An aspartate set in a strand, between a glycine and an isoleucine, marks this site on the target, a DUF2187 domain-containing protein from Erysipelotrichaceae. The binder is a nanobody. All structures and binding outcomes here are computed predictions, not measurements.

Target sequence: MLMNRFNLGDIVYFIANGYHIREATVIRTGSGFCTIKFNDNETPAGTRVRVSKLFHTKQEAEVVVEKAHNTLLY

Starting nanobody: QLQLVESGGGLVQAGGSLRLSCTASGSSYAMGWFRQGPGKEREFVASIIVGNGNTYYVDSVKGRFTISRDNAKNTLYLQMNSLKSEDTAVYYCAAKVGRGGSRYDHWGKGTRVTVSS

Predicted complex (target, then binder):
């Protein structure tokens, strides 16, 4: 499994504010970071994020959000 | 199965323009252009999200290339202006149909662009 490899043009998922999953496109890579532009918003500025904050699928990000939610409740 | 057919490639002098087309046999979530230059890996050029029309570009083509789509014709375009020798490549149309873990999952056979000085 190539968990943290991302290429330019990839559609990826980022967890904002602890629970809000946003879809983005990778426009720059390097040095353990990617620059992404969000696919769903009115403000398409690039955002530089660590590769560890990105997911290949929405489902993978949903699992992380669900675990974080369950940890807070229990 | 989604099929993608590129056209519009050719020989052009540096500073010139070309318009590439890609006709898709059906709908998709996202479409894009990738290119592979001599001796290089295939690289991202530009993409569009079909539903909202948002576009994305690699830095080296910003301001020179424009991606667009005609929804009625299921046709993706790449307008390439101010062409440079570094733009010489086989250009591939790609589409992402599924929202799963795979990147772009459908690819055309490519159209060759040669930029001469």
């Amino acid at each position: 499994m190539l968990m943290n490899r991302f290429n330019l043009g990839d559609i990826v998922y980022f967890i904002a504010n602890g629970y809000h999953i946003r879809e983005a496109t990778v426009i720059r890579t390097g040095s353990g970071f990617c620059t992404i532009k969000f696919n769903d918003n009115e403000t398409p500025a690039g955002t530089r994020v660590r590769v560890s904050k990105l997911f290949h699928t929405k489902q993978e990000a949903e699992v992380v959000v669900e675990k974080a939610h369950n940890t807070l409740l229990y | 199965q989604l099929q993608l057919v590129e056209s519009g490639g050719g020989l052009v002098q540096a500073g010139g323009s070309l318009r590439l087309s890609c006709t898709a046999s059906g709908s998709s979530y996202a479409m894009g252009w990738f290119r592979q230059g001599p001796g290089k890996e295939r690289e991202f050029v530009a993409s569009i999200i079909v539903g909202n029309g948002n576009t994305y570009y690699v830095d080296s083509v910003k301001g020179r290339f424009t991606i667009s789509r005609d929804n009625a014709k299921n046709t993706l375009y790449l307008q390439m202006n101010s062409l440079k020798s570094e733009d010489t490549a086989v250009y591939y149309c790609a589409a992402k149909v599924g929202r799963g873990g795979s990147r772009y999952d459908h690819w055309g056979k490519g159209t060759r662009v040669t930029v001469s000085s």

Numbering is sequential along each chain, not by an antibody scheme. That aspartate, target D10, begins in a salt bridge with binder R103. Nearby, binder K96 and Y29 lie against target I11, while binder Y29 and R99 engage target E23. Binder Y56 covers target T25, I27, K37 and N39, and binder I49, N52 and N54 gather around that same N39.

## Candidate 1

The mutations are K to S at position 96, G to T at position 100 and R to Y at position 103. Together they are predicted to be severely damaging, and no reliable complex emerges. Serine offers target I11 less surface than lysine does, and tyrosine cannot keep the salt bridge to target D10. Either loss could matter.

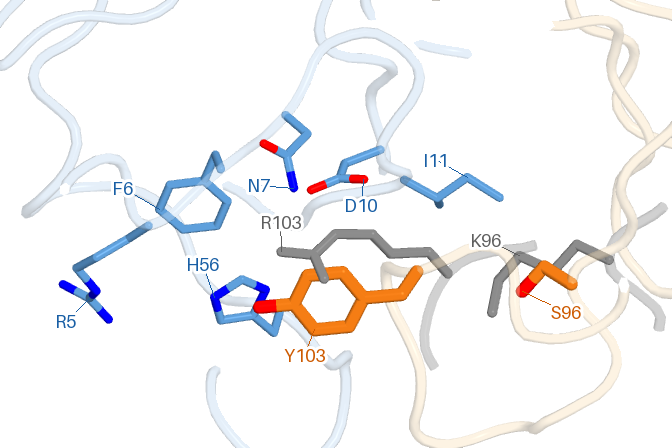
R to Y at position 103 and K to S at position 96, with old side chains gray, new ones orange and target residues, including D10 and I11, blue. Here and below, any dashes link polar atoms that lie close in one sampled model; a bond that most other predictions lack is treated as absent in the text.

## Candidate 2

With Y to D at position 56, K to W at position 96 and Y to H at position 104, the nanobody greatly underperforms the start in silico. Its placement is uncertain. Aspartate strips away the ring covering target T25 and I27, while tryptophan may be too bulky beside target I11.

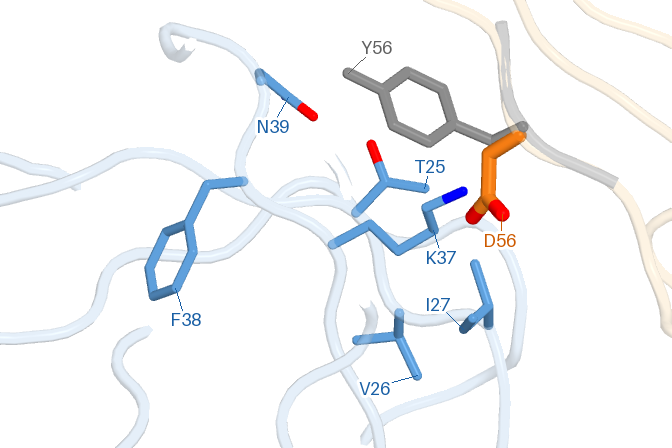
Y to D at position 56, laid onto the earlier pose near target T25, I27, K37 and N39.

## Candidate 3

Combining S to E at position 47, Y to M at position 56 and R to Y at position 99 gives a far poorer predicted binder than the start. It has no dependable pose. Binder S47 only grazes target T25, so a longer, charged glutamate might crowd that spot, and tyrosine cannot replace the salt bridge from binder R99 to target E23.

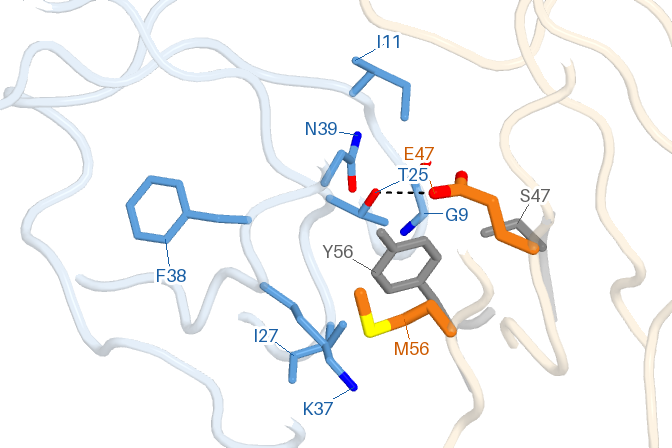
Y to M at position 56 and S to E at position 47, with target T25, I27 and K37.

## Candidate 4

I to L at position 49, Y to V at position 56 and R to F at position 99 are together expected to enhance affinity. All three carry forward as the running best.

Leucine keeps the contact with target N39. Valine still rests on target T25 and K37 but gives up I27 and the hydrogen bond to N39. Phenylalanine loses the salt bridge to target E23 and merely brushes Y13 and T57. Meanwhile, binder S102 gains a hydrogen bond to target D10. The lost contacts do not explain an improvement, though a smaller residue 56 may let the nanobody settle more comfortably.

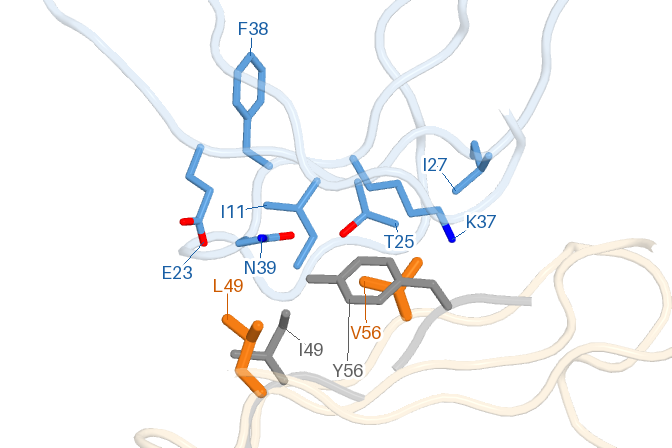
Y to V at position 56 and I to L at position 49, with target T25, K37 and N39.

## Candidate 5

This candidate takes F to Q at position 99 and R to K at position 103, and underperforms the running best in silico. Residue 99 stays peripheral. Lysine preserves the salt bridge to target D10 but loses arginine's contact with target N7 and its hydrogen bond to the target R5 backbone. The bond from binder S102 to D10 also goes. Arginine's broad guanidinium group may therefore supply more than charge.

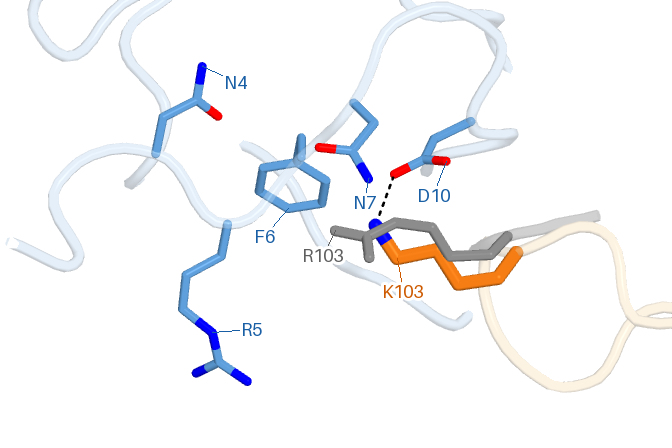
R to K at position 103, with target R5, N7 and D10.

## Candidate 6

Two reversions, L to I at position 49 and V to Y at position 56, are predicted to destabilize the complex greatly. No convincing pose remains. Both isoleucine and leucine can contact target N39, so suspicion falls on the bulky tyrosine. Yet this sequence differs from the start only by binder F99, and the contacts do not explain so large an effect.

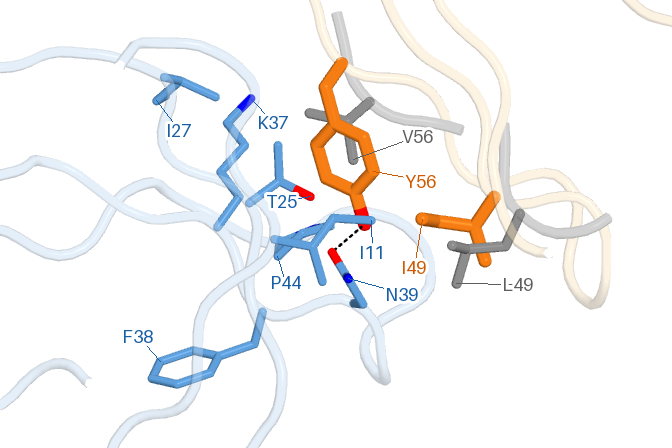
V to Y at position 56 and L to I at position 49, near target T25, K37 and N39.

## Candidate 7

V to Y at position 56, K to I at position 96 and G to S at position 101 are expected to reduce affinity sharply. The nanobody cannot be placed reliably. Besides the added bulk over target T25, branched isoleucine may fit target I11 less well than flexible lysine, and losing glycine may restrict the binder's loop.

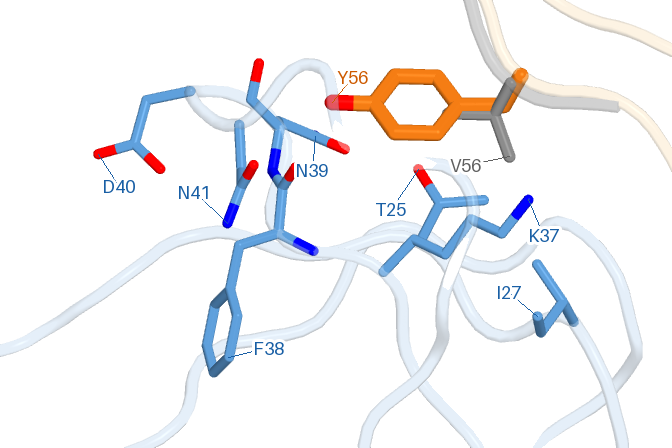
V to Y at position 56, superimposed on the earlier pose beside target T25, I27 and K37.

## Candidate 8

Pairing N to S at position 54 with K to W at position 96 yields a much poorer predicted binder, with no trustworthy pose. Serine may be too short to keep asparagine's hydrogen bond to the target N39 backbone. Tryptophan again puts a large, rigid ring where lysine lies along target I11.

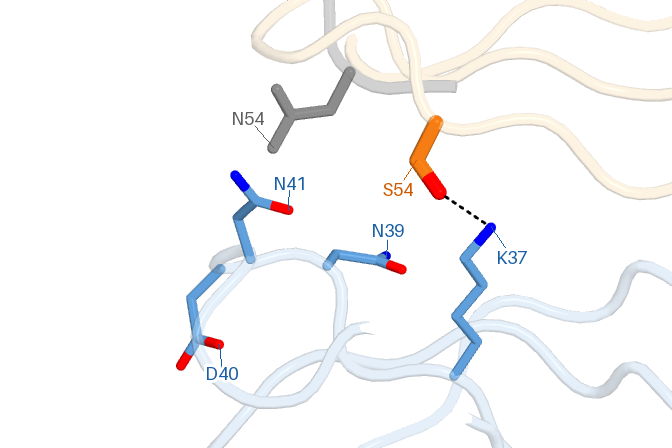
N to S at position 54, with target N39, D40 and N41.

## Candidate 9

N to R at position 52 and Y to N at position 104 are predicted to be highly damaging. The complex is left unresolved. In the running best, binder N52 only skims target N39, and binder Y104 rests on target G9. Arginine may not fit, and asparagine lacks the flat face that suits an exposed glycine.

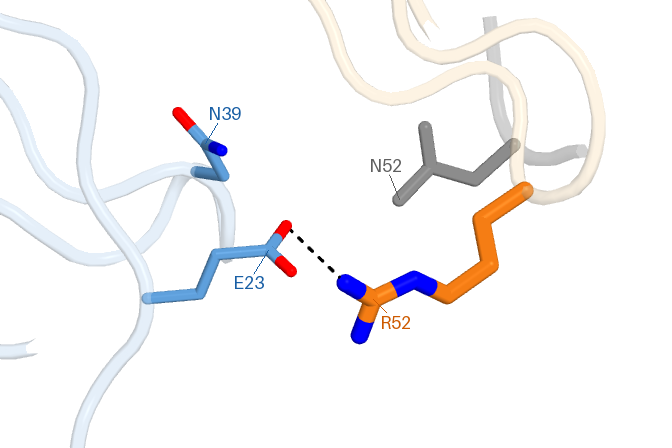
N to R at position 52, with target E23 and N39.

## Candidate 10

Carrying Y to H at position 29, L to I at position 49 and F to R at position 99, this candidate outperforms the running best in silico and replaces it.

Histidine keeps the hydrogen bond and packing with target E23 while releasing target I11. Isoleucine still meets target N39. Arginine only grazes target T57, without recovering its original salt bridge, and binder S102 loses its hydrogen bond to target D10. A compact donor may suit E23, but histidine's effect is not isolated. Only binder H29 and V56 now differ from the start.

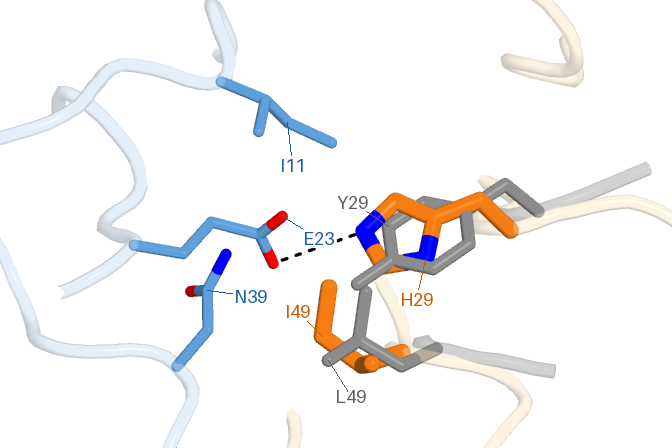
Y to H at position 29 and L to I at position 49, with target I11, E23 and N39.

## Candidate 11

The mutations A to S at position 30, S to T at position 102 and R to Y at position 103 are predicted to destabilize the complex severely. No credible pose is found. In the running best, binder S102 lies against target D10, hydrogen-bonds to H56 and pairs backbone to backbone with I11. Threonine's extra methyl could disturb this close fit, and tyrosine removes the positive charge facing D10.

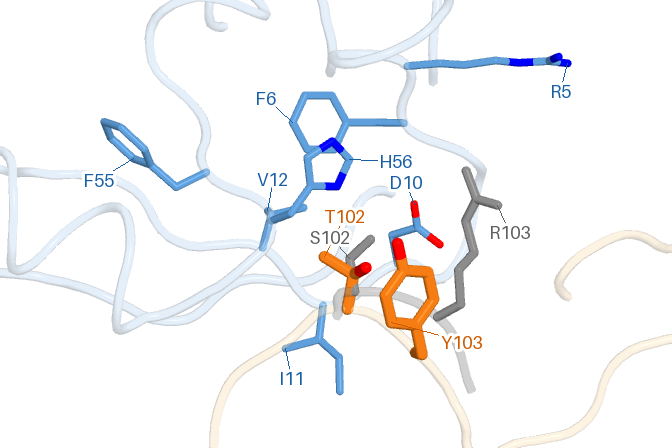
S to T at position 102 and R to Y at position 103, with target D10, I11 and H56.

## Candidate 12

V to Y at position 56, K to V at position 96 and R to G at position 103 make a far poorer predicted binder. Its position is uncertain. Glycine deletes the side chain that meets target N7 and D10, valine shortens the reach toward target I11, and tyrosine adds bulk over target T25. Their effects cannot be separated.

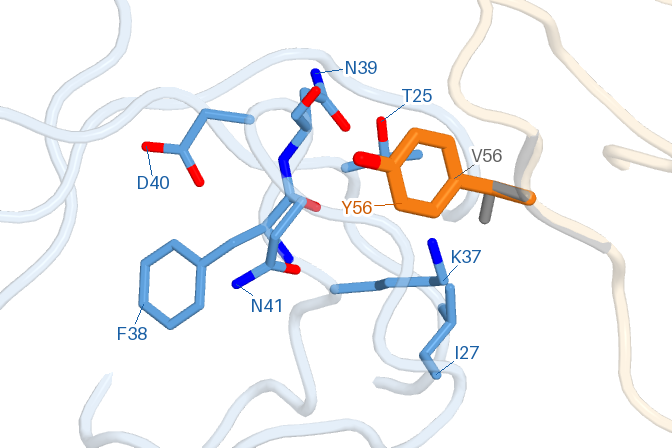
V to Y at position 56, placed on the earlier pose near target T25, K37 and N39.

## Candidate 13

With S to D at position 47, R to Y at position 99 and S to A at position 102, the design underperforms badly in silico and has no reliable pose. Alanine cannot make serine's side-chain hydrogen bond to target H56. Aspartate near target T25 may also bury an unpaired charge, as glutamate might in candidate 3.

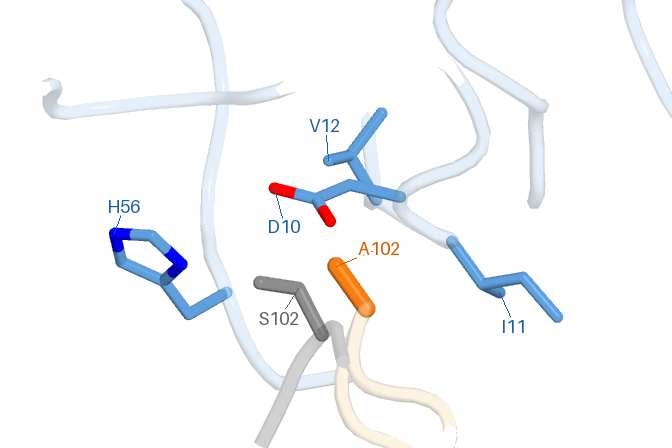
S to A at position 102, laid onto the earlier pose with target D10, I11 and H56.

## Candidate 14

V to N at position 56 and G to T at position 101 are predicted to be advantageous, and both enter the running best. Valine packs against target T25 and K37, whereas asparagine concentrates on T25 and adds a hydrogen bond to it. A small amide is a natural partner for threonine's hydroxyl. Residue 101 stays in light contact with target H56 and T57. The new bond is the more visible explanation, though threonine could also help by stiffening the binder's loop.

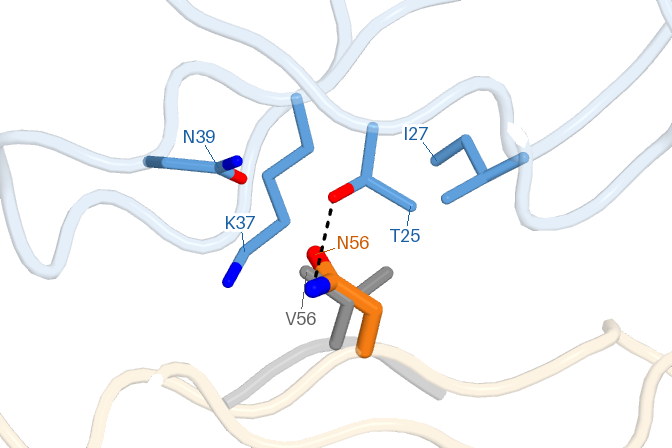
V to N at position 56, with target T25, I27, K37 and N39.

## Candidate 15

N to Y at position 56 with T to P at position 101 is expected to reduce affinity greatly. The nanobody finds no dependable placement. Tyrosine removes the amide bonded to target T25, and proline may distort the backbone just before binder S102, which pairs with target I11.

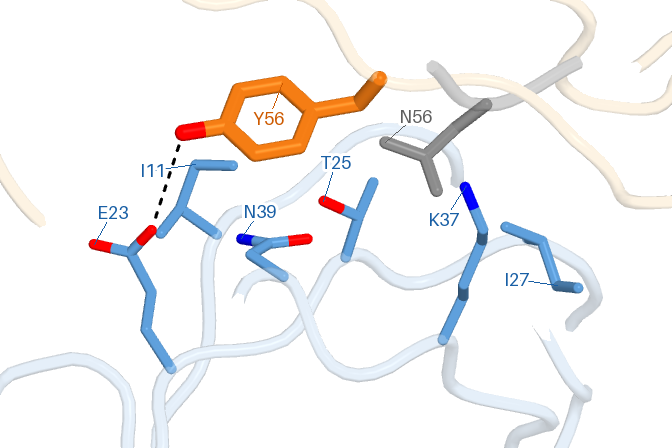
N to Y at position 56, near target T25, I27 and N39.

## Candidate 16

H to Y at position 29, N to Y at position 56 and R to S at position 99 give a much poorer predicted binder than the running best.

Binder Y29 keeps the bond to target E23, and binder S99 makes no lasting contact. Binder Y56 spreads across target T25, I27, K37 and N39, hydrogen-bonding to N39 instead of T25. Binder S102 gains a backbone bond with target H56, but binder T55 loses its backbone bond to target K37. The ring may hold that stretch of binder away from the target, so wider coverage need not mean a better fit.

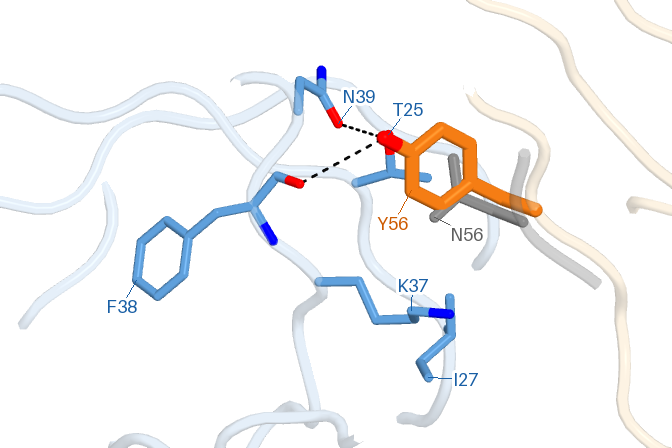
N to Y at position 56, with target T25, I27, K37, F38 and N39.

## The final design

Candidate 14 is the overall best and a far better predicted binder than the start. Its net mutations are Y to H at position 29, Y to N at position 56 and G to T at position 101, and its interface is modelled with confidence.

Final sequence: QLQLVESGGGLVQAGGSLRLSCTASGSSHAMGWFRQGPGKEREFVASIIVGNGNTNYVDSVKGRFTISRDNAKNTLYLQMNSLKSEDTAVYYCAAKVGRGTSRYDHWGKGTRVTVSS

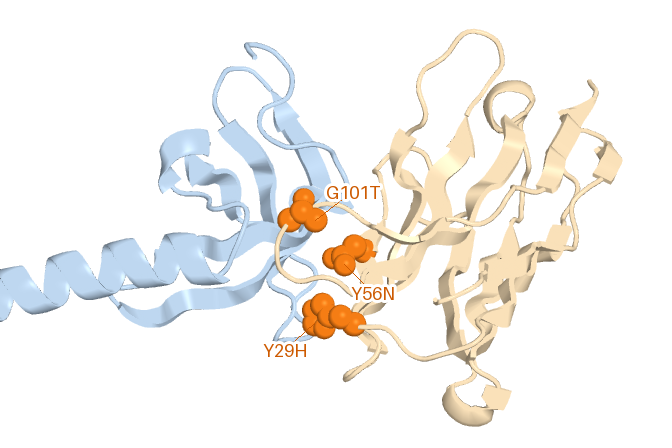
The whole final complex, with the target pale blue, the binder pale orange and side chains that differ from the start as orange spheres.

## What this target wants

The predictions favor compact hydrogen-bonding side chains: binder N56 against target T25, binder H29 against target E23, and binder S102 against target H56, with its backbone paired to target I11. They also favor binder R103 beside target D10, although the final model shows packing there without a salt bridge, and a long, flexible K96 against target I11.

Around these, binder F44 covers target L8 and G9, binder I49 meets target N39, and binder D59 pairs with target R28. Binder N52 and N54 bond to the target backbone at N39 and N41, and the backbone of binder T55 bonds to target K37. A salt bridge from binder position 99 appears dispensable.

The predictions disfavor returning tyrosine to position 56, placing an acid at position 47, and replacing binder K96, S102 or R103. Every candidate combines mutations, so these preferences are inferences from recurring patterns.